Student: The target is the SR1 protein from Bacillota: MEANKKWLSIPMDTRKQLISNVFCSNCLDAVTIEDFIIVDHPSGVLLEGKCKDCGNKVARVVELEE

The starting antibody Fv is: VH: QVQLVQSGAEVKKPGSSVKVSCKASGYTFSDDSLHWVRQAPGQGLEWMGIISLKFGEIYYNQRFKGRVTITADESTSTAYMELSSLRSEDTAVYYCARLSFGRPDENYWGQGTLVTVSS VL: DIVMTQTPLSLSVTPGQPASISCRSSQSLVDRNGNSMTHWYLQKPGQSPQLLIYKGSNRLSGVPDRFSGSGSGTDFTLKISRVEAEDVGVYYCMQSVQSPWTFGQGTKLEIK

Structure prediction before any mutation:
Amino acid sequence: MEANKKWLSIPMDTRKQLISNVFCSNCLDAVTIEDFIIVDHPSGVLLEGKCKDCGNKVARVVELEE
Amino acid sequence: QVQLVQSGAEVKKPGSSVKVSCKASGYTFSDDSLHWVRQAPGQGLEWMGIISLKFGEIYYNQRFKGRVTITADESTSTAYMELSSLRSEDTAVYYCARLSFGRPDENYWGQGTLVTVSS
Amino acid sequence: DIVMTQTPLSLSVTPGQPASISCRSSQSLVDRNGNSMTHWYLQKPGQSPQLLIYKGSNRLSGVPDRFSGSGSGTDFTLKISRVEAEDVGVYYCMQSVQSPWTFGQGTKLEIK
Repeated sequence: MEANKKWLSIPMDTRKQLISNVFCSNCLDAVTIEDFIIVDHPSGVLLEGKCKDCGNKVARVVELEE
Repeated sequence: QVQLVQSGAEVKKPGSSVKVSCKASGYTFSDDSLHWVRQAPGQGLEWMGIISLKFGEIYYNQRFKGRVTITADESTSTAYMELSSLRSEDTAVYYCARLSFGRPDENYWGQGTLVTVSS
Repeated sequence: DIVMTQTPLSLSVTPGQPASISCRSSQSLVDRNGNSMTHWYLQKPGQSPQLLIYKGSNRLSGVPDRFSGSGSGTDFTLKISRVEAEDVGVYYCMQSVQSPWTFGQGTKLEIK
């Protein structure tokens, strides 16, 4: 709930770049995260979802100044 | 212009360790990943692992489990690969490389570092 | 690990003649988007490997159009329509669909 509010406070163009720039340990490259949820994190928010290319679990910490 | 310049050839005894350096220039070192690949004399290529500086992730080929350590020093734009408990079959040319297939123009290889392991 | 098997391992070709190199994988190399995550490298004598073909059939900028990649699933082919002297070296197929990344054994191309 609060995590989603933090996420939506990020400009849409930046959110698009963040979701298309997630490291996949199986593809060994930056990938697009799919079917993700927004989880609270001490540094901001955590995106947890799947790699668009291989379906492997991926996550990215998004740091926010608050 | 992207360059990956590796340290010079080394001769090592079995049971020792080797640390190969790879100095990067011509791009923002912290924004990308470096792979390590080796090639034994007259043999094919073998992927060893990756360090992703942008994401703070390091992954190893399980074949080298426990013997390979990949590190980086962002202040010098230099990556390192250390291989321990050397055996004669570790004699190879070791490459660092930027490998991307989403951004294929960003594929660059270092010149290679020959490591010879002999008693 | 995905095993990549190349054939032939050695190829001797008269200049101007075609060459064909086959690569077979132990598992499908197609990702969820339908992309073939198979790549072809050339290692010229005394040099580091260099990328020729990525994602099955895409030529890297600057690679001559006499090089072509094809195939899908587990069977992939690199073709050279007319071999030139500069094409000498070892060709490797490589997969990036899953970790660890793996290469074929290599195919040495020579001019006869």

Where do they meet?

Tutor: The heavy chain covers target Phe23, both chains surround target Leu28, and light-chain CDR-L1 reaches the loop containing target Asp53. All structures and binding effects here are computed, not measured. Numbering is sequential along each chain.

Student: What happens with heavy-chain Glu57→Tyr plus light-chain Arg32→Asp?

Tutor: Glu57 rests against target Phe23, while Arg32 forms a salt bridge with target Glu34. This mutant is predicted to bind more weakly, and its placement is uncertain. Aspartate may be repelled by target Glu34 and Asp53, although either substitution could be responsible.

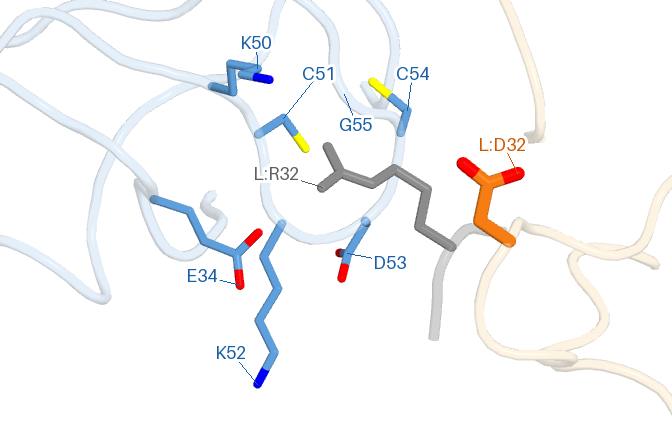
Light-chain Arg32→Asp overlaid on the earlier pose near target Glu34 and Asp53, with the old side chain gray, the new one orange and target residues blue. Throughout, dashed lines are the polar contacts of just the one model drawn; the description keeps to bonds found in a majority of the models.

Student: And light-chain Arg32→Asn with Trp101→Tyr?

Tutor: Arg32 makes that salt bridge, and Trp101, in CDR-L3, lies against target Leu28. The modelled interface deteriorates. No reliable arrangement emerges, so contacts cannot explain why.

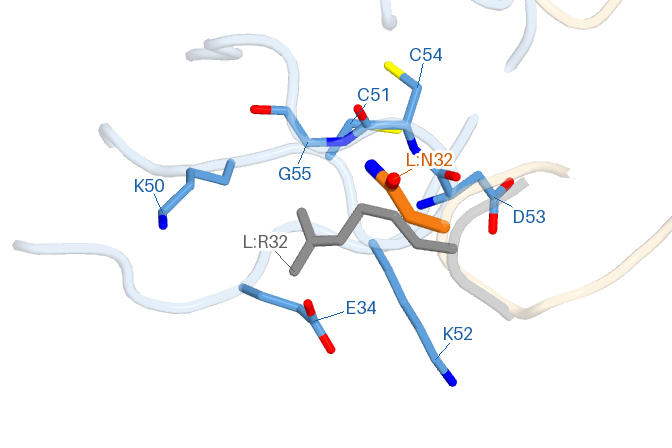
Light-chain Arg32→Asn overlaid on the earlier pose near target Glu34 and Asp53.

Student: What about heavy-chain Tyr59→Ile?

Tutor: This CDR-H2 tyrosine touches target Phe23 and Ser25. The mutant is predicted to bind more tightly and replaces the starting design as the baseline. Isoleucine keeps those contacts and adds target Leu28, though light-chain Val97 loses its backbone hydrogen bond to target Asn26. A compact, branched side chain may fit this hydrophobic patch better.

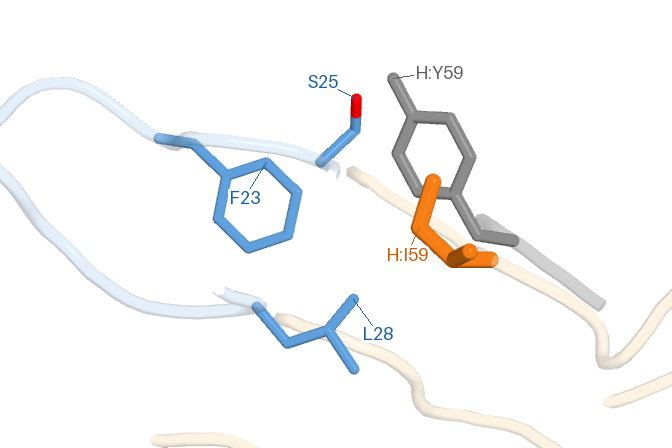
Heavy-chain Tyr59→Ile beside target Phe23, Ser25 and Leu28.

Student: How about heavy-chain Ser52→Ala with light-chain Asp31→Asn?

Tutor: Ser52 touches target Phe23, and Asp31 sits near the similarly charged target Asp53. The modelled interface improves, so both substitutions join the baseline. Ala52 still meets the ring, while Asn31 only grazes Asp53. Removing a hydroxyl beside a nonpolar surface or relieving charge repulsion could each help.

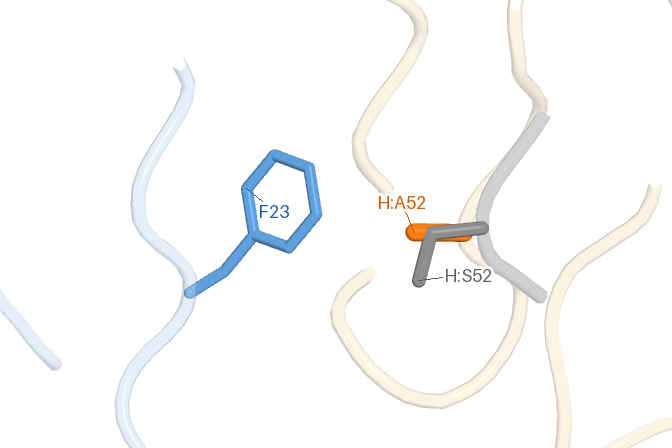
Heavy-chain Ser52→Ala beside target Phe23.

Student: What do heavy-chain Ala52→Ser and Ile59→Tyr do together?

Tutor: Both current residues touch target Phe23, and Ile59 also meets target Ser25 and Leu28. With the originals restored, predicted binding is far weaker. They touch the same partners, Leu28 included, so merely reaching that leucine does not explain isoleucine's earlier advantage. Shape and polarity probably matter.

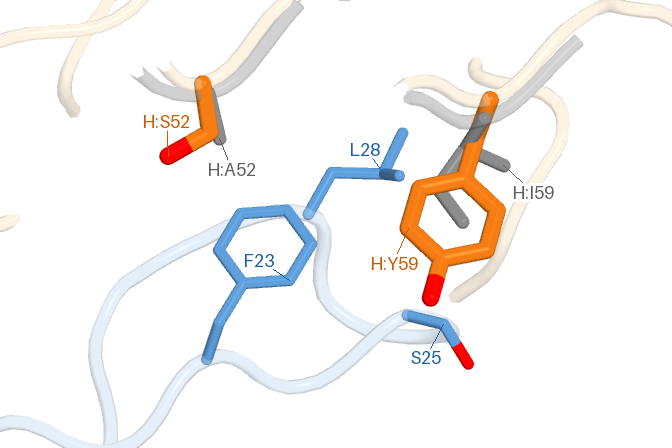
Heavy-chain Ala52→Ser and Ile59→Tyr with target Phe23, Ser25 and Leu28.

Student: And light-chain Ser99→Asn with Trp101→Tyr?

Tutor: Both existing residues contact target Leu28, and Ser99 hydrogen-bonds through its backbone to target Asn26. This mutant is predicted to bind more tightly and becomes the baseline. Those contacts persist, while the new side chains hydrogen-bond to the target backbone: Asn99 at Ser25, Tyr101 at Cys27. They plausibly anchor this loop, though neither can take sole credit.

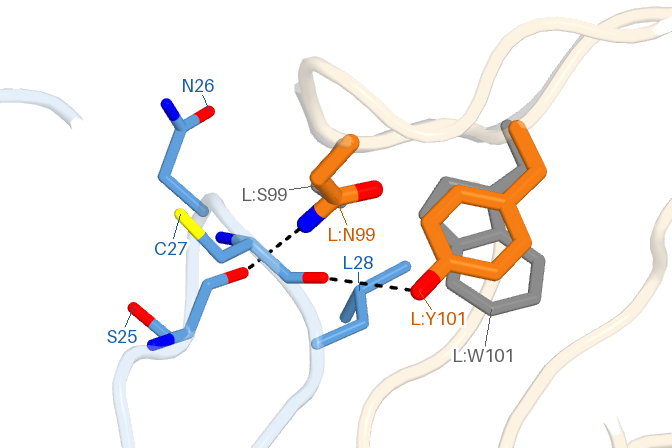
Light-chain Ser99→Asn and Trp101→Tyr along target Ser25, Asn26, Cys27 and Leu28.

Student: What does light-chain Arg32→Asn do alone?

Tutor: Besides pairing with target Glu34, arginine hydrogen-bonds to the target backbone at Cys51 and Asp53, and lies near positively charged target Lys50. Predicted binding is about the same, so the baseline keeps arginine. Asparagine retains the backbone bond to Asp53 but loses the Glu34 and Cys51 interactions, perhaps offset by less repulsion from Lys50. Asn32 with Tyr101 fares poorly in the starting design, suggesting that the other substitutions influence its effect.

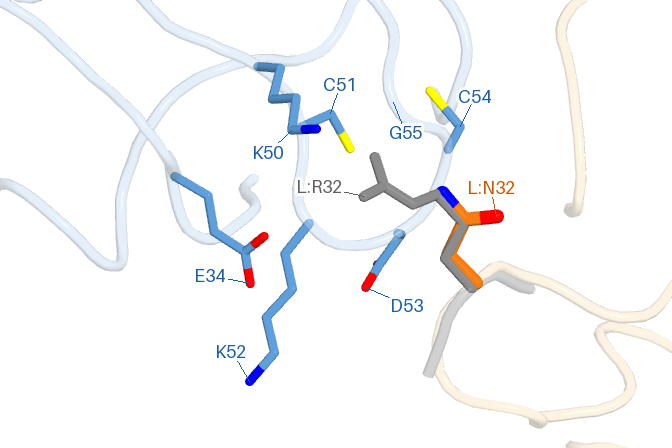
Light-chain Arg32→Asn near target Glu34, Lys50, Cys51 and Asp53.

Student: What about heavy-chain Arg103→Ser?

Tutor: This CDR-H3 arginine has no lasting contact with the target. The modelled interface is essentially unchanged, and the baseline stays. Serine makes no steady contact either, which probably explains the indifference.

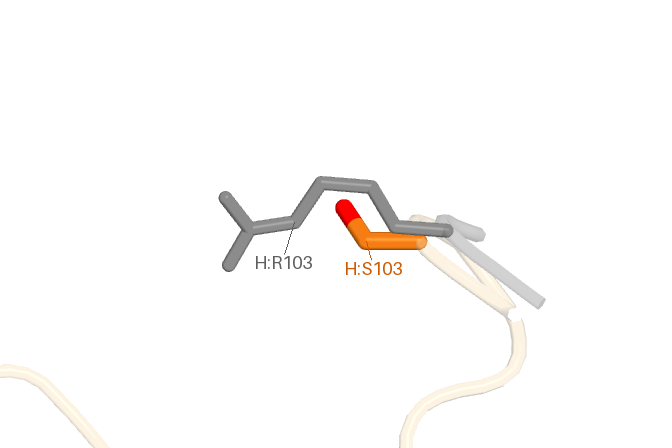
Heavy-chain Arg103→Ser, with no target residue close enough to draw.

Student: And light-chain Gln98→His with Asn99→Leu?

Tutor: Gln98 brushes target Asn26, while Asn99 bonds to target Ser25 and Asn26. The mutant is predicted to bind far more weakly and cannot be placed with confidence. Leucine's side chain cannot hydrogen-bond, a plausible cost, but histidine may contribute too.

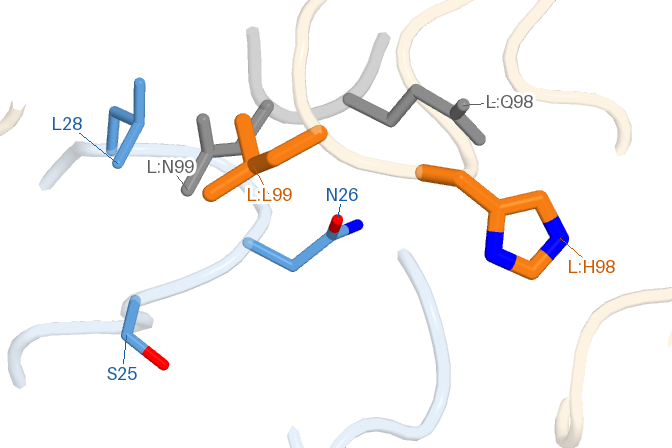
Light-chain Gln98→His and Asn99→Leu near target Ser25, Asn26 and Leu28.

Student: How does heavy-chain Phe55→Met with light-chain Tyr101→Phe fare?

Tutor: Phe55 spreads across target Asn21, Val22, Phe23 and Ala30, and Tyr101 bonds to target Cys27. The modelled interface deteriorates sharply. Methionine touches only Phe23, and light-chain Phe101 keeps target Leu28 but lacks the bonding hydroxyl. The antibody shifts, gaining hydrogen bonds to target Asp29 while heavy-chain Lys54 releases Asn21 and heavy-chain Glu57 and Ile59 leave Phe23. Either substitution could drive this.

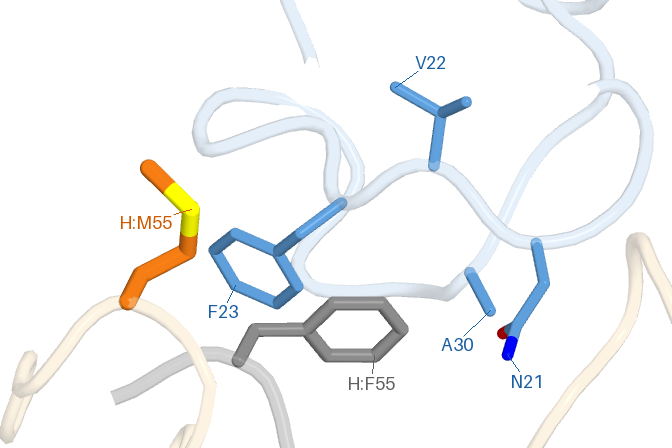
Heavy-chain Phe55→Met beside target Asn21, Val22, Phe23 and Ala30.

Student: And heavy-chain Phe55→Leu with light-chain Tyr101→Arg?

Tutor: The baseline again offers broad packing around target Phe23 and the bond to target Cys27. Predicted binding is much weaker. Arginine bonds to the target backbone at Cys27 and Leu28, but leucine reaches only Phe23. Both Phe55 mutants lose coverage, suggesting the ring matters, although a charge beside Leu28 could also hurt.

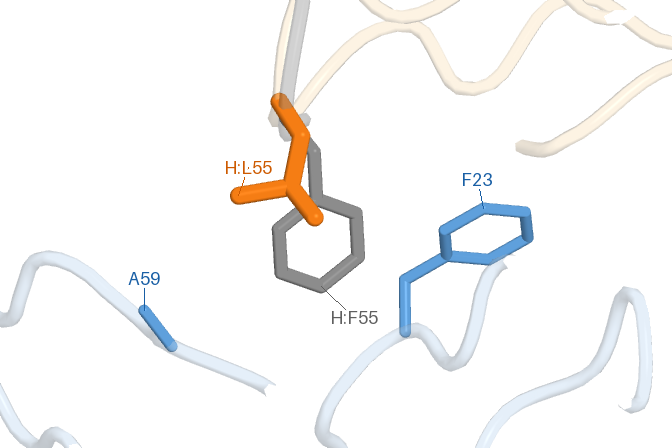
Heavy-chain Phe55→Leu near target Phe23 and Ala59, with the earlier binder overlaid on the new pose.

Student: What about heavy-chain Ile50→Leu?

Tutor: Ile50, in CDR-H2, leans on target Leu28. Predicted binding hardly changes, so isoleucine stays. Leucine touches target Phe23 as well, showing that an added contact need not bring a gain.

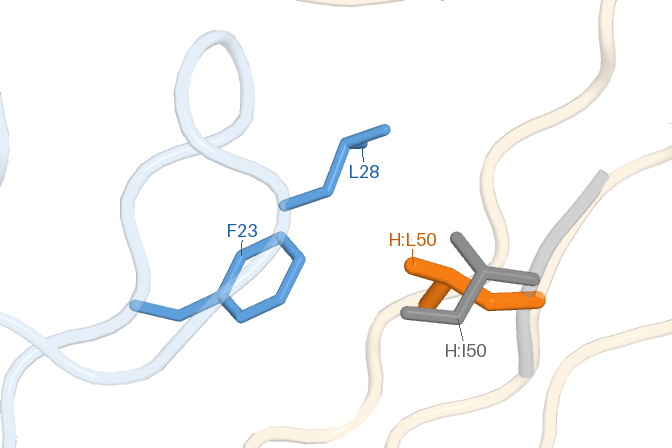
Heavy-chain Ile50→Leu with target Phe23 and Leu28.

Student: And heavy-chain Ala52→Leu with light-chain Asn33→Gly?

Tutor: Ala52 meets target Phe23, while Asn33 touches target Lys52 and hydrogen-bonds to target Asp53. The modelled interface deteriorates greatly. Glycine loses that bond. Leucine still meets Phe23, but heavy-chain Lys54 and Phe55 lose target Asn21, and Phe55 also loses target Val22, while bonds form to target Asp29. Crowding by leucine, the missing asparagine, or both may be responsible.

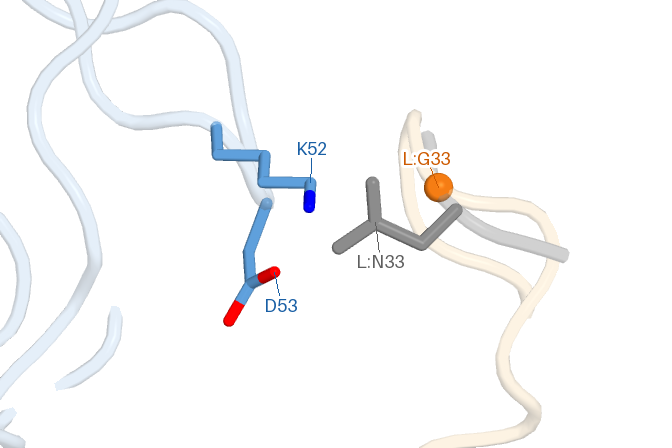
Light-chain Asn33→Gly beside target Lys52 and Asp53.

Student: What happens with light-chain Arg32→His?

Tutor: Arginine links target Glu34 with the loop around target Asp53. The mutant is predicted to bind about as tightly, and the baseline stands. Histidine gives up the salt bridge, keeps the backbone bond to Asp53 and bonds to the backbone of target Cys54. As with asparagine, the salt bridge appears dispensable.

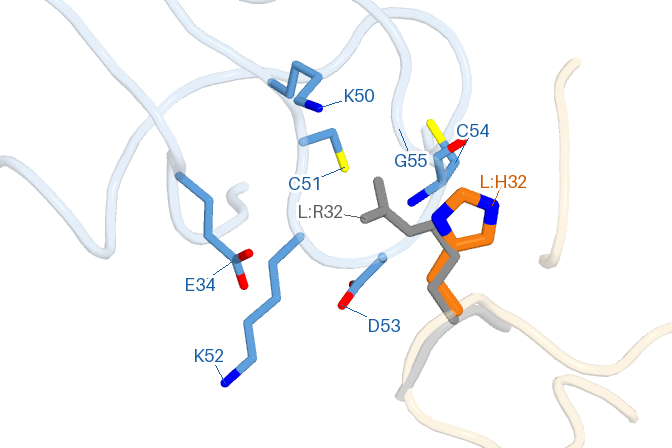
Light-chain Arg32→His near target Glu34, Asp53 and Cys54.

Student: And light-chain Asn31→Tyr with Asn33→Ser?

Tutor: Asn31 skims target Asp53, whereas Asn33 hydrogen-bonds to it. This mutant is predicted to bind far more weakly. Tyrosine settles against target Cys27 and Asp53, but serine loses the bond, and light-chain Arg32 slips off target Cys54. Both Asn33 mutants suggest that bond matters, though neither isolates it.

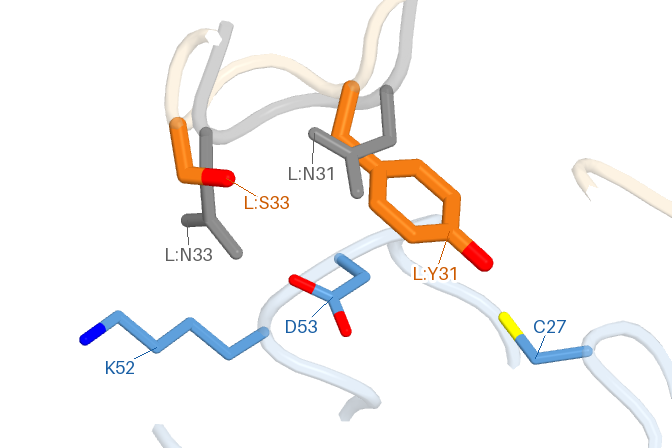
Light-chain Asn31→Tyr and Asn33→Ser near target Cys27, Lys52 and Asp53.

Student: Which design comes out best overall?

Tutor: The baseline carrying heavy-chain Ser52→Ala and Tyr59→Ile with light-chain Asp31→Asn, Ser99→Asn and Trp101→Tyr. It is predicted to bind far more tightly than the starting design, with moderate confidence in its interface. Its sequence is: VH: QVQLVQSGAEVKKPGSSVKVSCKASGYTFSDDSLHWVRQAPGQGLEWMGIIALKFGEIIYNQRFKGRVTITADESTSTAYMELSSLRSEDTAVYYCARLSFGRPDENYWGQGTLVTVSS VL: DIVMTQTPLSLSVTPGQPASISCRSSQSLVNRNGNSMTHWYLQKPGQSPQLLIYKGSNRLSGVPDRFSGSGSGTDFTLKISRVEAEDVGVYYCMQSVQNPYTFGQGTKLEIK

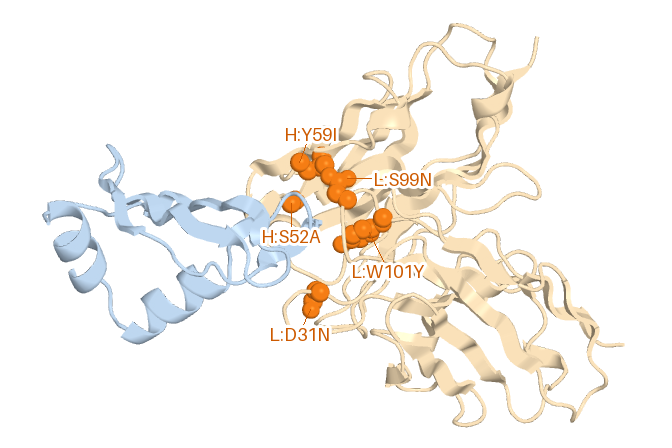
The final complex, with the target pale blue, the binder pale orange and the substituted side chains as orange spheres.

Student: So what does this target want from a binder?

Tutor: The predictions favor a fitted hydrophobic surface over target Phe23 and Leu28: small Ala52, aromatic Phe55 and branched Ile59 on the heavy chain, supported by its Trp47 and Ile50. On the light chain, they favor hydrogen-bonding side chains, with Asn99 and Tyr101 reaching the target backbone and Asn33 reaching target Asp53, beside neutral light-chain Asn31. Light-chain position 32 accepts arginine, asparagine or histidine in this setting.

Since the unfavorable substitutions come in pairs, the warnings are tentative. The predictions discourage acidic residues near target Asp53, bulk at heavy-chain position 52, losing the ring at heavy-chain position 55, and removing the hydrogen-bonding groups at light-chain positions 33, 99 and 101.